Biochemist: How does a small helical binder grip a site crowded with arginines, whose side chains are both charged and flexible? The target is a winged helix-turn-helix domain-containing protein from Burkholderiaceae.

Target sequence: MHRPNDDLPTVARRLTAGKKLLDGVAAAEVAKQMGMAKTTVERYRKLLEQGGLEALRNMSVGGRHSALALADLDWLAEALRASPRDYGFDADGWSNARMRELISRQFGISYSRVYVWQLATRLGVSYRLGRNAH

Starting 65-residue minibinder: SPEDREERFLAAFELMLEEARRRFRNSGSIDREELRRLAEYYAKKFGLDEDDIEELYEDLIDMLQ

This is the structural model for those sequences.
Amino acid sequence: MHRPNDDLPTVARRLTAGKKLLDGVAAAEVAKQMGMAKTTVERYRKLLEQGGLEALRNMSVGGRHSALALADLDWLAEALRASPRDYGFDADGWSNARMRELISRQFGISYSRVYVWQLATRLGVSYRLGRNAH
Amino acid sequence: SPEDREERFLAAFELMLEEARRRFRNSGSIDREELRRLAEYYAKKFGLDEDDIEELYEDLIDMLQ
């Protein structure tokens, strides 16, 4: 599946490195092949173990942000398809701010404005945020 | 309003990221000082403040790592 972040030079290189690790290539060899620091590849391997390629993709925007588990991502996607009123907001539409507040309440995590937008895009629900060309 | 500032922030980031990608494609590299200058430029262009500059810069770094 094509995602907007996959076109970033750094994201593309990271996903390539991650795929090599999933194929069983040793981290030191991946680092050599990709021209990366070994510590960088070890960090990628840890993220892969925690949440697969999605966790590694998320690193580019939320490198300082905790990744959500797959079940939490599924919950969040379902919430964004429902009405904000079902989640205690006095509004008929979602927004970046309301999504951030929902995540804060539910998971105790403060994500940046960009990270929330990227997350909604990855979940296929960015159209719910009322922010597009109009 | 908070919604207006949020819209300006996200618009600034989209344009800033596109420019950073363009420069990387053209030169094969882009350093952190250059990325910082981009964040300052787009924040000023969109009427954003110093806290917004920091968030733009940090998110840009994260996106490009």
């Amino acid at each position: 599946m094509h995602r907007p972040n996959d076109d970033l030079p750094t994201v593309a290189r990271r996903l390539t490195a991650g795929k090599k690790l999933l194929d069983g290539v040793a981290a030191a060899e991946v680092a050599k092949q990709m021209g990366m620091a070994k510590t960088t590849v070890e960090r990628y391997r840890k993220l892969l173990e925690q949440g697969g390629l999605e966790a590694l993709r998320n690193m580019s925007v939320g490198g300082r942000h905790s990744a959500l588990a797959l079940a939490d991502l599924d919950w969040l996607a379902e919430a964004l398809r429902a009405s904000p009123r079902d989640y205690g907001f006095d509004a008929d539409g979602w927004s970046n701010a309301r999504m951030r507040e929902l995540i804060s309440r539910q998971f105790g995590i403060s994500y940046s404005r960009v990270y929330v937008w990227q997350l909604a895009t990855r979940l296929g629900v960015s159209y719910r945020l009322g922010r597009n060309a109009h | 309003s908070p919604e207006d500032r949020e819209e300006r922030f996200l618009a600034a980031f989209e344009l800033m990221l596109e420019e950073a990608r363009r420069r990387f494609r053209n030169s094969g590299s882009i350093d952190r000082e250059e990325l910082r200058r981009l964040a300052e430029y787009y924040a000023k262009k969109f009427g954003l403040d110093e806290d917004d500059i920091e968030e733009l810069y940090e998110d840009l770094i994260d996106m490009l790592q």

Structural biologist: The binder presents helices 1 and 3, with carboxylates facing target Arg64, Arg100, Arg113 and Arg131, and hydrophobic side chains against target Val114. Every complex here is a model, and every binding outcome is predicted rather than measured. Each candidate is built on and compared with the reference, the best design so far.

Biochemist: What does P2Q/E6D do in helix 1?

Structural biologist: Binder Pro2 has no steady contact, while Glu6 touches target Asn96, hydrogen-bonds to the Ala97 backbone and pairs with Arg100. The mutations are predicted to boost binding greatly, making this the reference. Gln2 only grazes the target, but Asp6 bridges target Arg100 and Arg113, and binder Glu58 gains a backbone hydrogen bond with target Arg64. The shorter acid may suit the shifted pose, though neither mutation is tested alone.

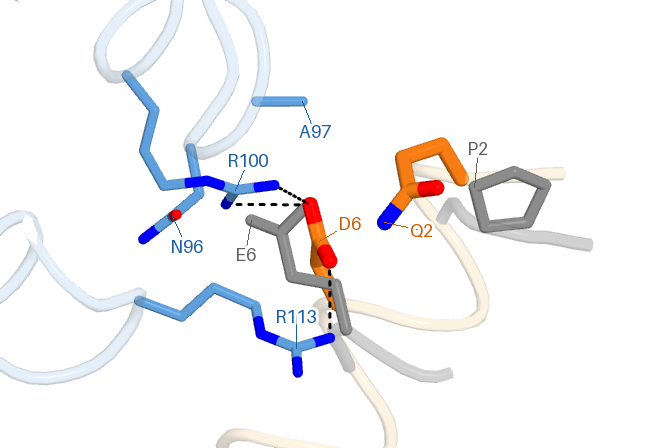
P2Q/E6D near target Asn96, Ala97, Arg100 and Arg113, with old side chains gray, new ones orange and target residues blue. These views use one predicted model apiece and draw its polar contacts as dashes; the description keeps to bonds found in a majority of the models.

Biochemist: And E3D/E14K, in the same helix?

Structural biologist: Binder Glu3 touches target Ser95 and pairs with Arg98; binder Glu14 hydrogen-bonds to target His134. Computed binding is about level, so the reference stays. Asp3 keeps the salt bridge and hydrogen-bonds to Ser95, while Lys14 lies against target Trp117. Gains and losses may cancel.

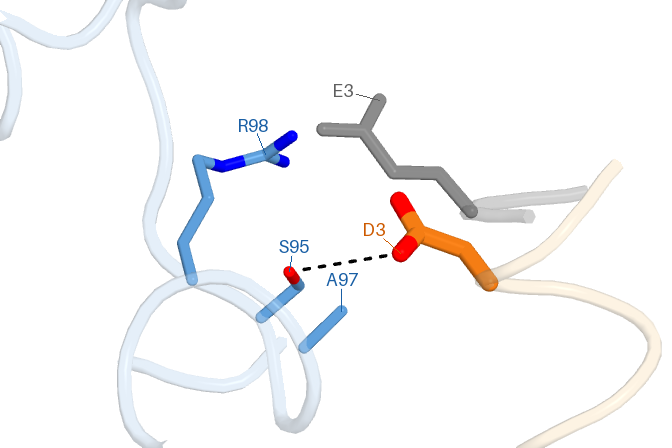
E3D beside target Ser95, Ala97 and Arg98.

Biochemist: What about L10I/D52I?

Structural biologist: Binder Leu10 nestles against target Arg113, Val114 and Asn132, and Asp52, in binder helix 3, pairs with Arg113. The modelled interaction gets much weaker. Ile10 loses Asn132, and Ile52 only brushes Arg113. The lost salt bridge, isoleucine's branching near the backbone, or both could be responsible.

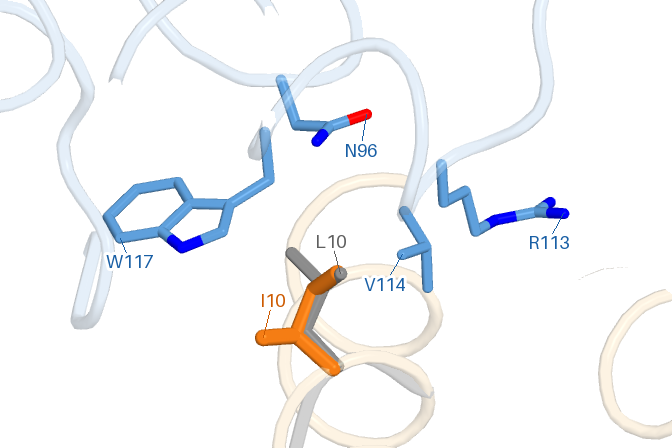
L10I with target Arg113, Val114 and Trp117, the old binder overlaid on the new pose.

Biochemist: How does L10V/E55M fare?

Structural biologist: Besides that leucine, it replaces binder Glu55, which touches target Ser112 and holds Arg113 by both backbone and side chain. It underperforms badly in silico. No reliable pose emerges, so the new contacts are unknown, but valine has less reach and methionine cannot form a salt bridge.

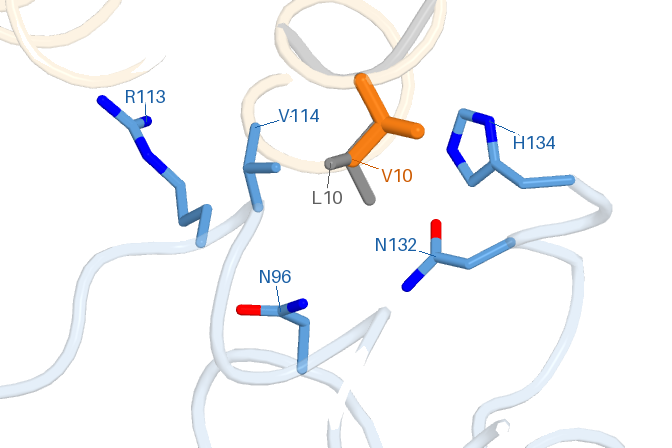
L10V overlaid on the earlier pose, near target Arg113, Val114 and Asn132.

Biochemist: And L10G/D59Y?

Structural biologist: Leu10 changes along with binder Asp59, which pairs with target Arg64, hydrogen-bonds to Ser112 and touches Val114. Computed binding goes down sharply, and the binder's placement is uncertain. Glycine probably costs packing and helix stability, while tyrosine puts bulk where a compact charge sat.

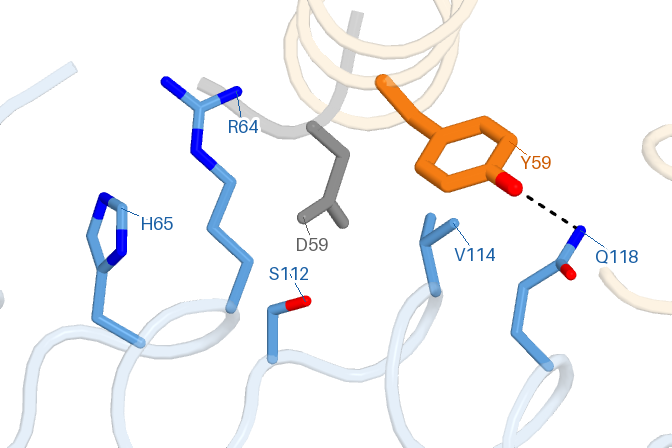
D59Y near target Arg64, Ser112 and Val114.

Biochemist: What if the pair is L10I/D59Y?

Structural biologist: The same contacts around target Val114 are at stake, and this too is predicted to diminish binding greatly, with no dependable pose. Keeping a hydrophobic side chain at binder position 10 brings no rescue. That casts suspicion on Tyr59, although Ile10 also appears in an earlier loss.

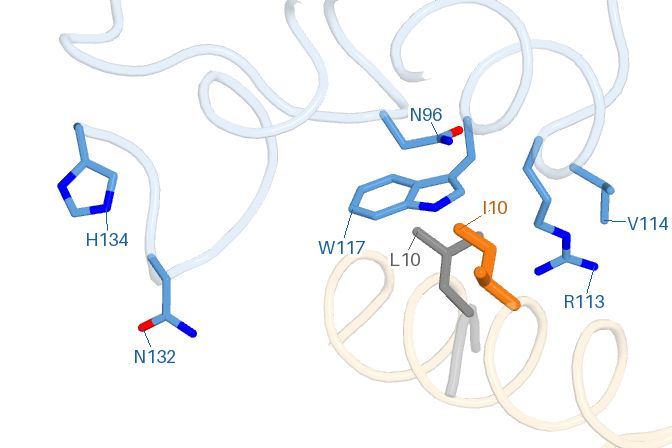
L10I among target Arg113, Val114, Trp117 and Asn132.

Biochemist: What happens with Q2R/D62P?

Structural biologist: Binder Gln2 skims target Ala97, Arg100 and Arg113, while binder Asp62 forms a salt bridge with target Arg64. The modelled interaction gets far weaker. Arg2 contacts Ala97 but sits near the like charge of Arg100, and Pro62 loses Arg64. Repulsion, the missing bridge and proline's distortion of helix 3 may all contribute.

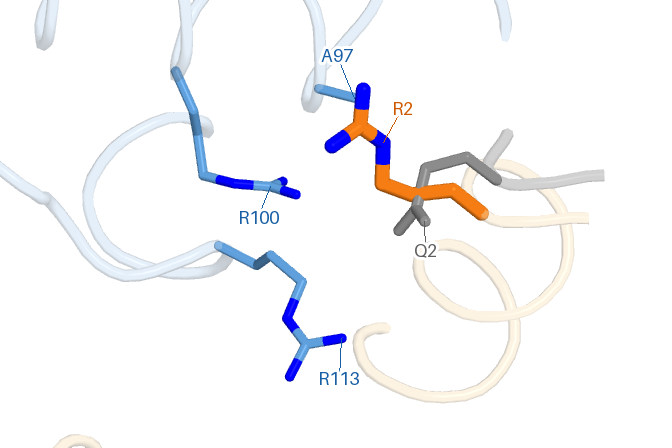
Q2R beside target Ala97, Arg100 and Arg113.

Biochemist: And E3K/F9E?

Structural biologist: Binder Glu3 pairs with target Arg98, and binder Phe9 rests against target Arg113. Computed binding drops steeply. Without a trustworthy pose, I can only infer that Lys3 repels Arg98, or that glutamate cannot replace the nonpolar contact at position 9.

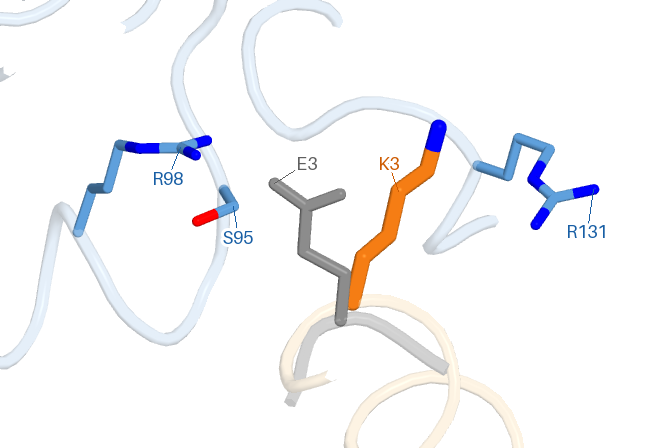
E3K overlaid on the earlier pose, near target Ser95, Arg98 and Arg131.

Biochemist: What about R5E/D59N?

Structural biologist: Binder Arg5 just reaches target Arg113, and Asp59 has its bridge to target Arg64. The candidate underperforms in silico. Glu5 remains marginal, while Asn59 keeps target Ser112 and Val114 but loses the bridge, and binder Glu55 loses its hydrogen bond to the Arg113 backbone. Since asparagine nearly matches aspartate in shape, the charge probably matters.

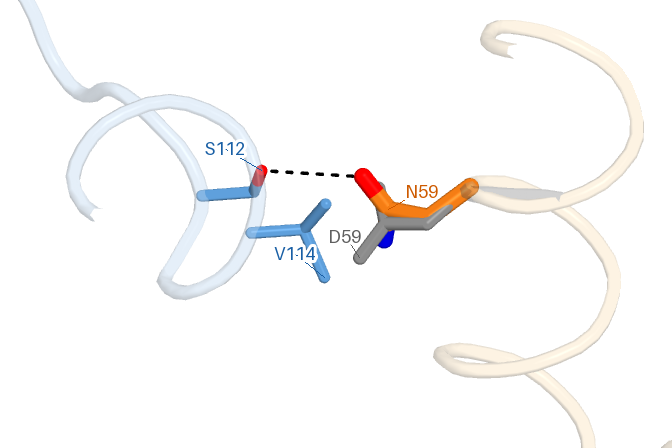
D59N with target Ser112 and Val114, the old binder overlaid on the new pose.

Biochemist: How does E3D/A11L compare?

Structural biologist: Binder Glu3 meets target Ser95 and Arg98, whereas Ala11 has no steady partner. The modelled interaction gets stronger, and this becomes the reference. Asp3 again hydrogen-bonds to Ser95 and keeps its bridge; Leu11 stays off the target. Leucine may stabilize the binder, or E14K may have masked a benefit of Asp3 earlier.

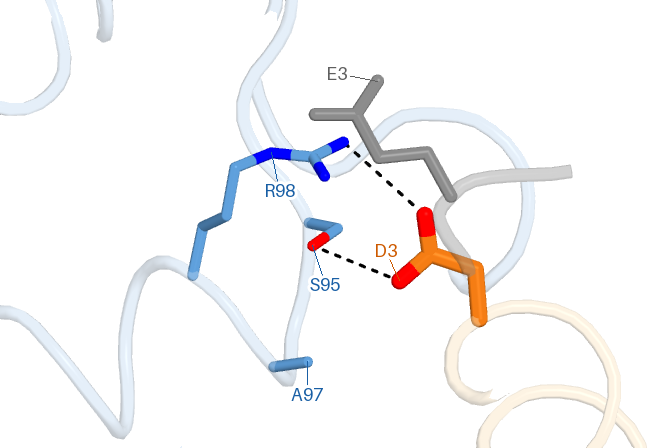
E3D with target Ser95, Ala97 and Arg98.

Biochemist: And E7R/D59H?

Structural biologist: Binder Glu7 pairs with target Arg131 and touches His134, while Asp59 still holds target Arg64 and Ser112. Computed binding goes far down. Arg7 finds no steady contact, His59 retains only target Val114, and binder Leu10 and Glu55 lose contacts too. Removing acids from both contacting helices is the likely cause.

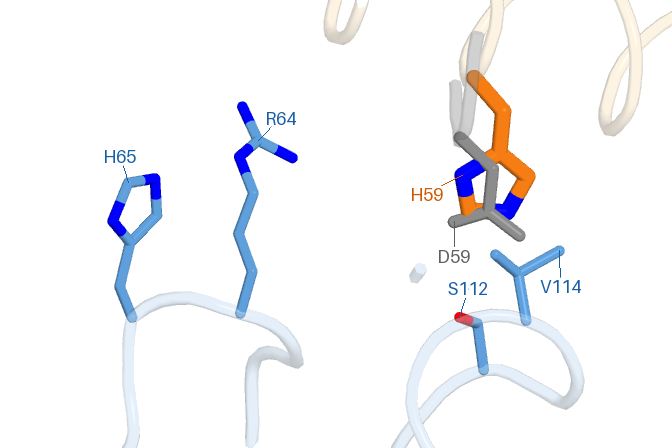
D59H near target Arg64, Ser112 and Val114.

Biochemist: What does E55S/L64F do in helix 3?

Structural biologist: Binder Glu55 grips target Ser112 and Arg113; binder Leu64 makes no lasting contact. The pair is predicted to diminish binding severely. Ser55 scarcely reaches Arg113, and Phe64 stays off the target. Serine, short and neutral, probably cannot do glutamate's job.

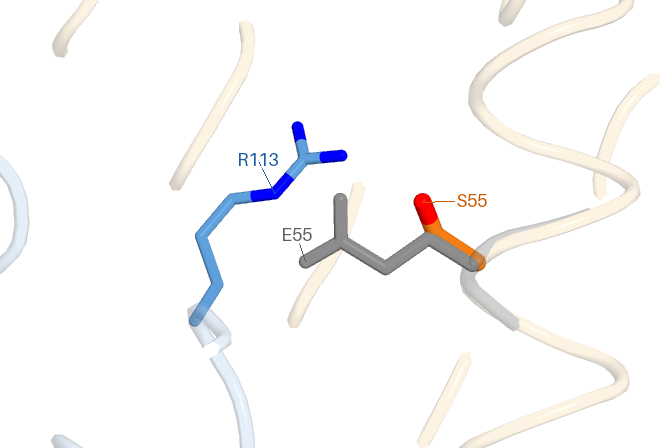
E55S with target Arg113, the old binder overlaid on the new pose.

Biochemist: And F9V/R21N?

Structural biologist: Binder Phe9 leans on target Arg113, while Arg21, further along helix 1, lies outside the interface. This candidate outperforms the reference in silico and replaces it. Val9 still meets Arg113, and Asn21 has no steady partner. As the pose shifts, binder Asp3 loses its hydrogen bond and Leu10 leaves Arg113, so the contacts do not explain the gain.

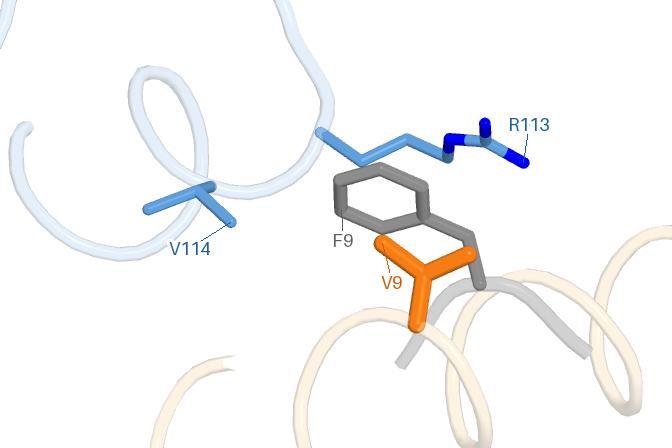
F9V beside target Arg113 and Val114.

Biochemist: What about V9F/Q65L?

Structural biologist: Binder Val9 contacts target Arg113, and the binder's terminal Gln65 brushes target Leu8. Computed binding goes down. Phe9 meets Arg113, Leu65 has no steady contact, and binder Leu10 and Glu14 lose target Arg131, although the contacts just lost return. This fits a preference for valine, but Q65L could also be responsible.

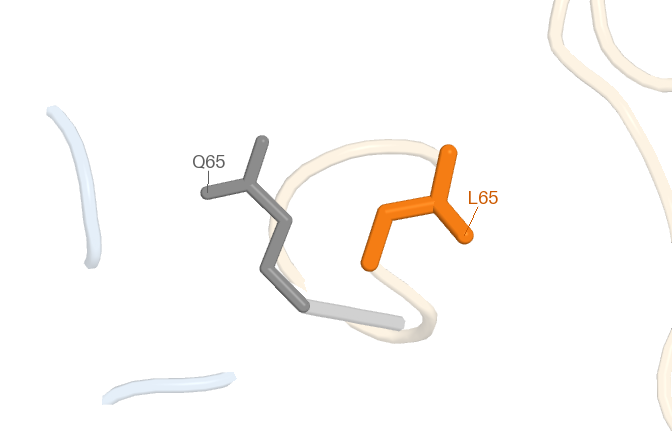
Q65L, the old binder overlaid on the new pose, with no target residue close enough to draw.

Biochemist: How does N21D/S29D fare?

Structural biologist: Neither binder Asn21 nor Ser29, in a binder loop, steadily touches the target. The modelled interaction gets weaker. Neither aspartate engages the target either, but the pose shifts and binder Glu58 loses its backbone hydrogen bond with target Arg64. The effect is presumably indirect.

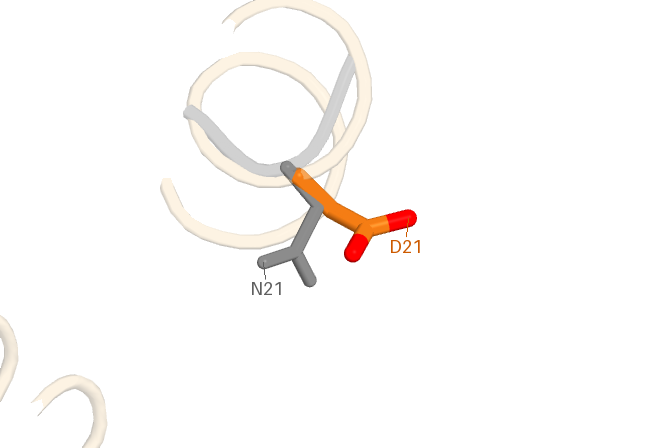
N21D, the old binder overlaid on the new pose, with no target residue in drawing range.

Biochemist: And E14D/E58D?

Structural biologist: Binder Glu14 now pairs with target Arg131, and Glu58 lies against target Arg64. Predicted binding is essentially unchanged, so the reference stands. Asp14 loses the bridge, which may be dispensable. Asp58 keeps both the packing and the backbone hydrogen bond, which apparently tolerate a shorter side chain.

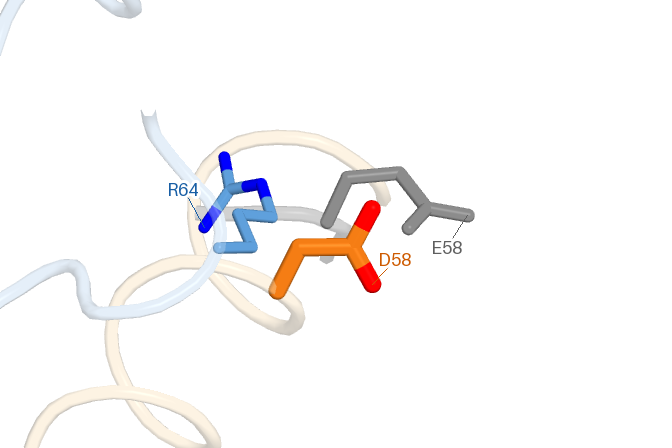
E58D beside target Arg64.

Biochemist: Which design comes out best overall?

Structural biologist: The one carrying P2Q/E3D/E6D/F9V/A11L/R21N, which far outperforms the start in silico and has a confidently modelled interface.

Its sequence: SQDDRDERVLLAFELMLEEANRRFRNSGSIDREELRRLAEYYAKKFGLDEDDIEELYEDLIDMLQ

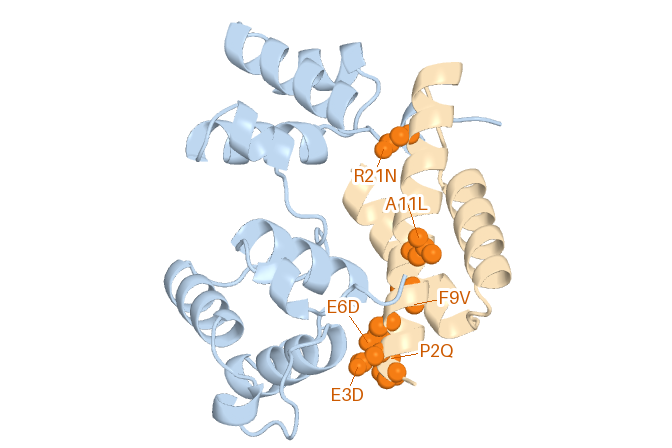
The whole final complex, target pale blue and binder pale orange, with side chains that differ from the start as orange spheres.

Biochemist: So what does this target want from a binder?

Structural biologist: The predictions favor well-placed acids around a small hydrophobic patch. On binder helix 1, Asp3 meets target Arg98, Asp6 meets Arg100 and Arg113, and Glu7 meets Arg131. On binder helix 3, Asp52 and Glu55 hold target Arg113, while Asp59 and Asp62 hold Arg64. Binder Val9, Leu10 and Phe13 supply nonpolar packing around target Arg113, Val114 and Trp117, and binder positions 14 and 58 accept either acid.

Because the mutations come in pairs, individual preferences remain inferences. Still, the models argue against replacing Leu10, removing the acids that hold Arg113 and Arg64, placing positive charges opposite the arginines, or putting proline in helix 3. Extra negative charge away from the interface shows no predicted benefit; the favored acids are those that reach a partner.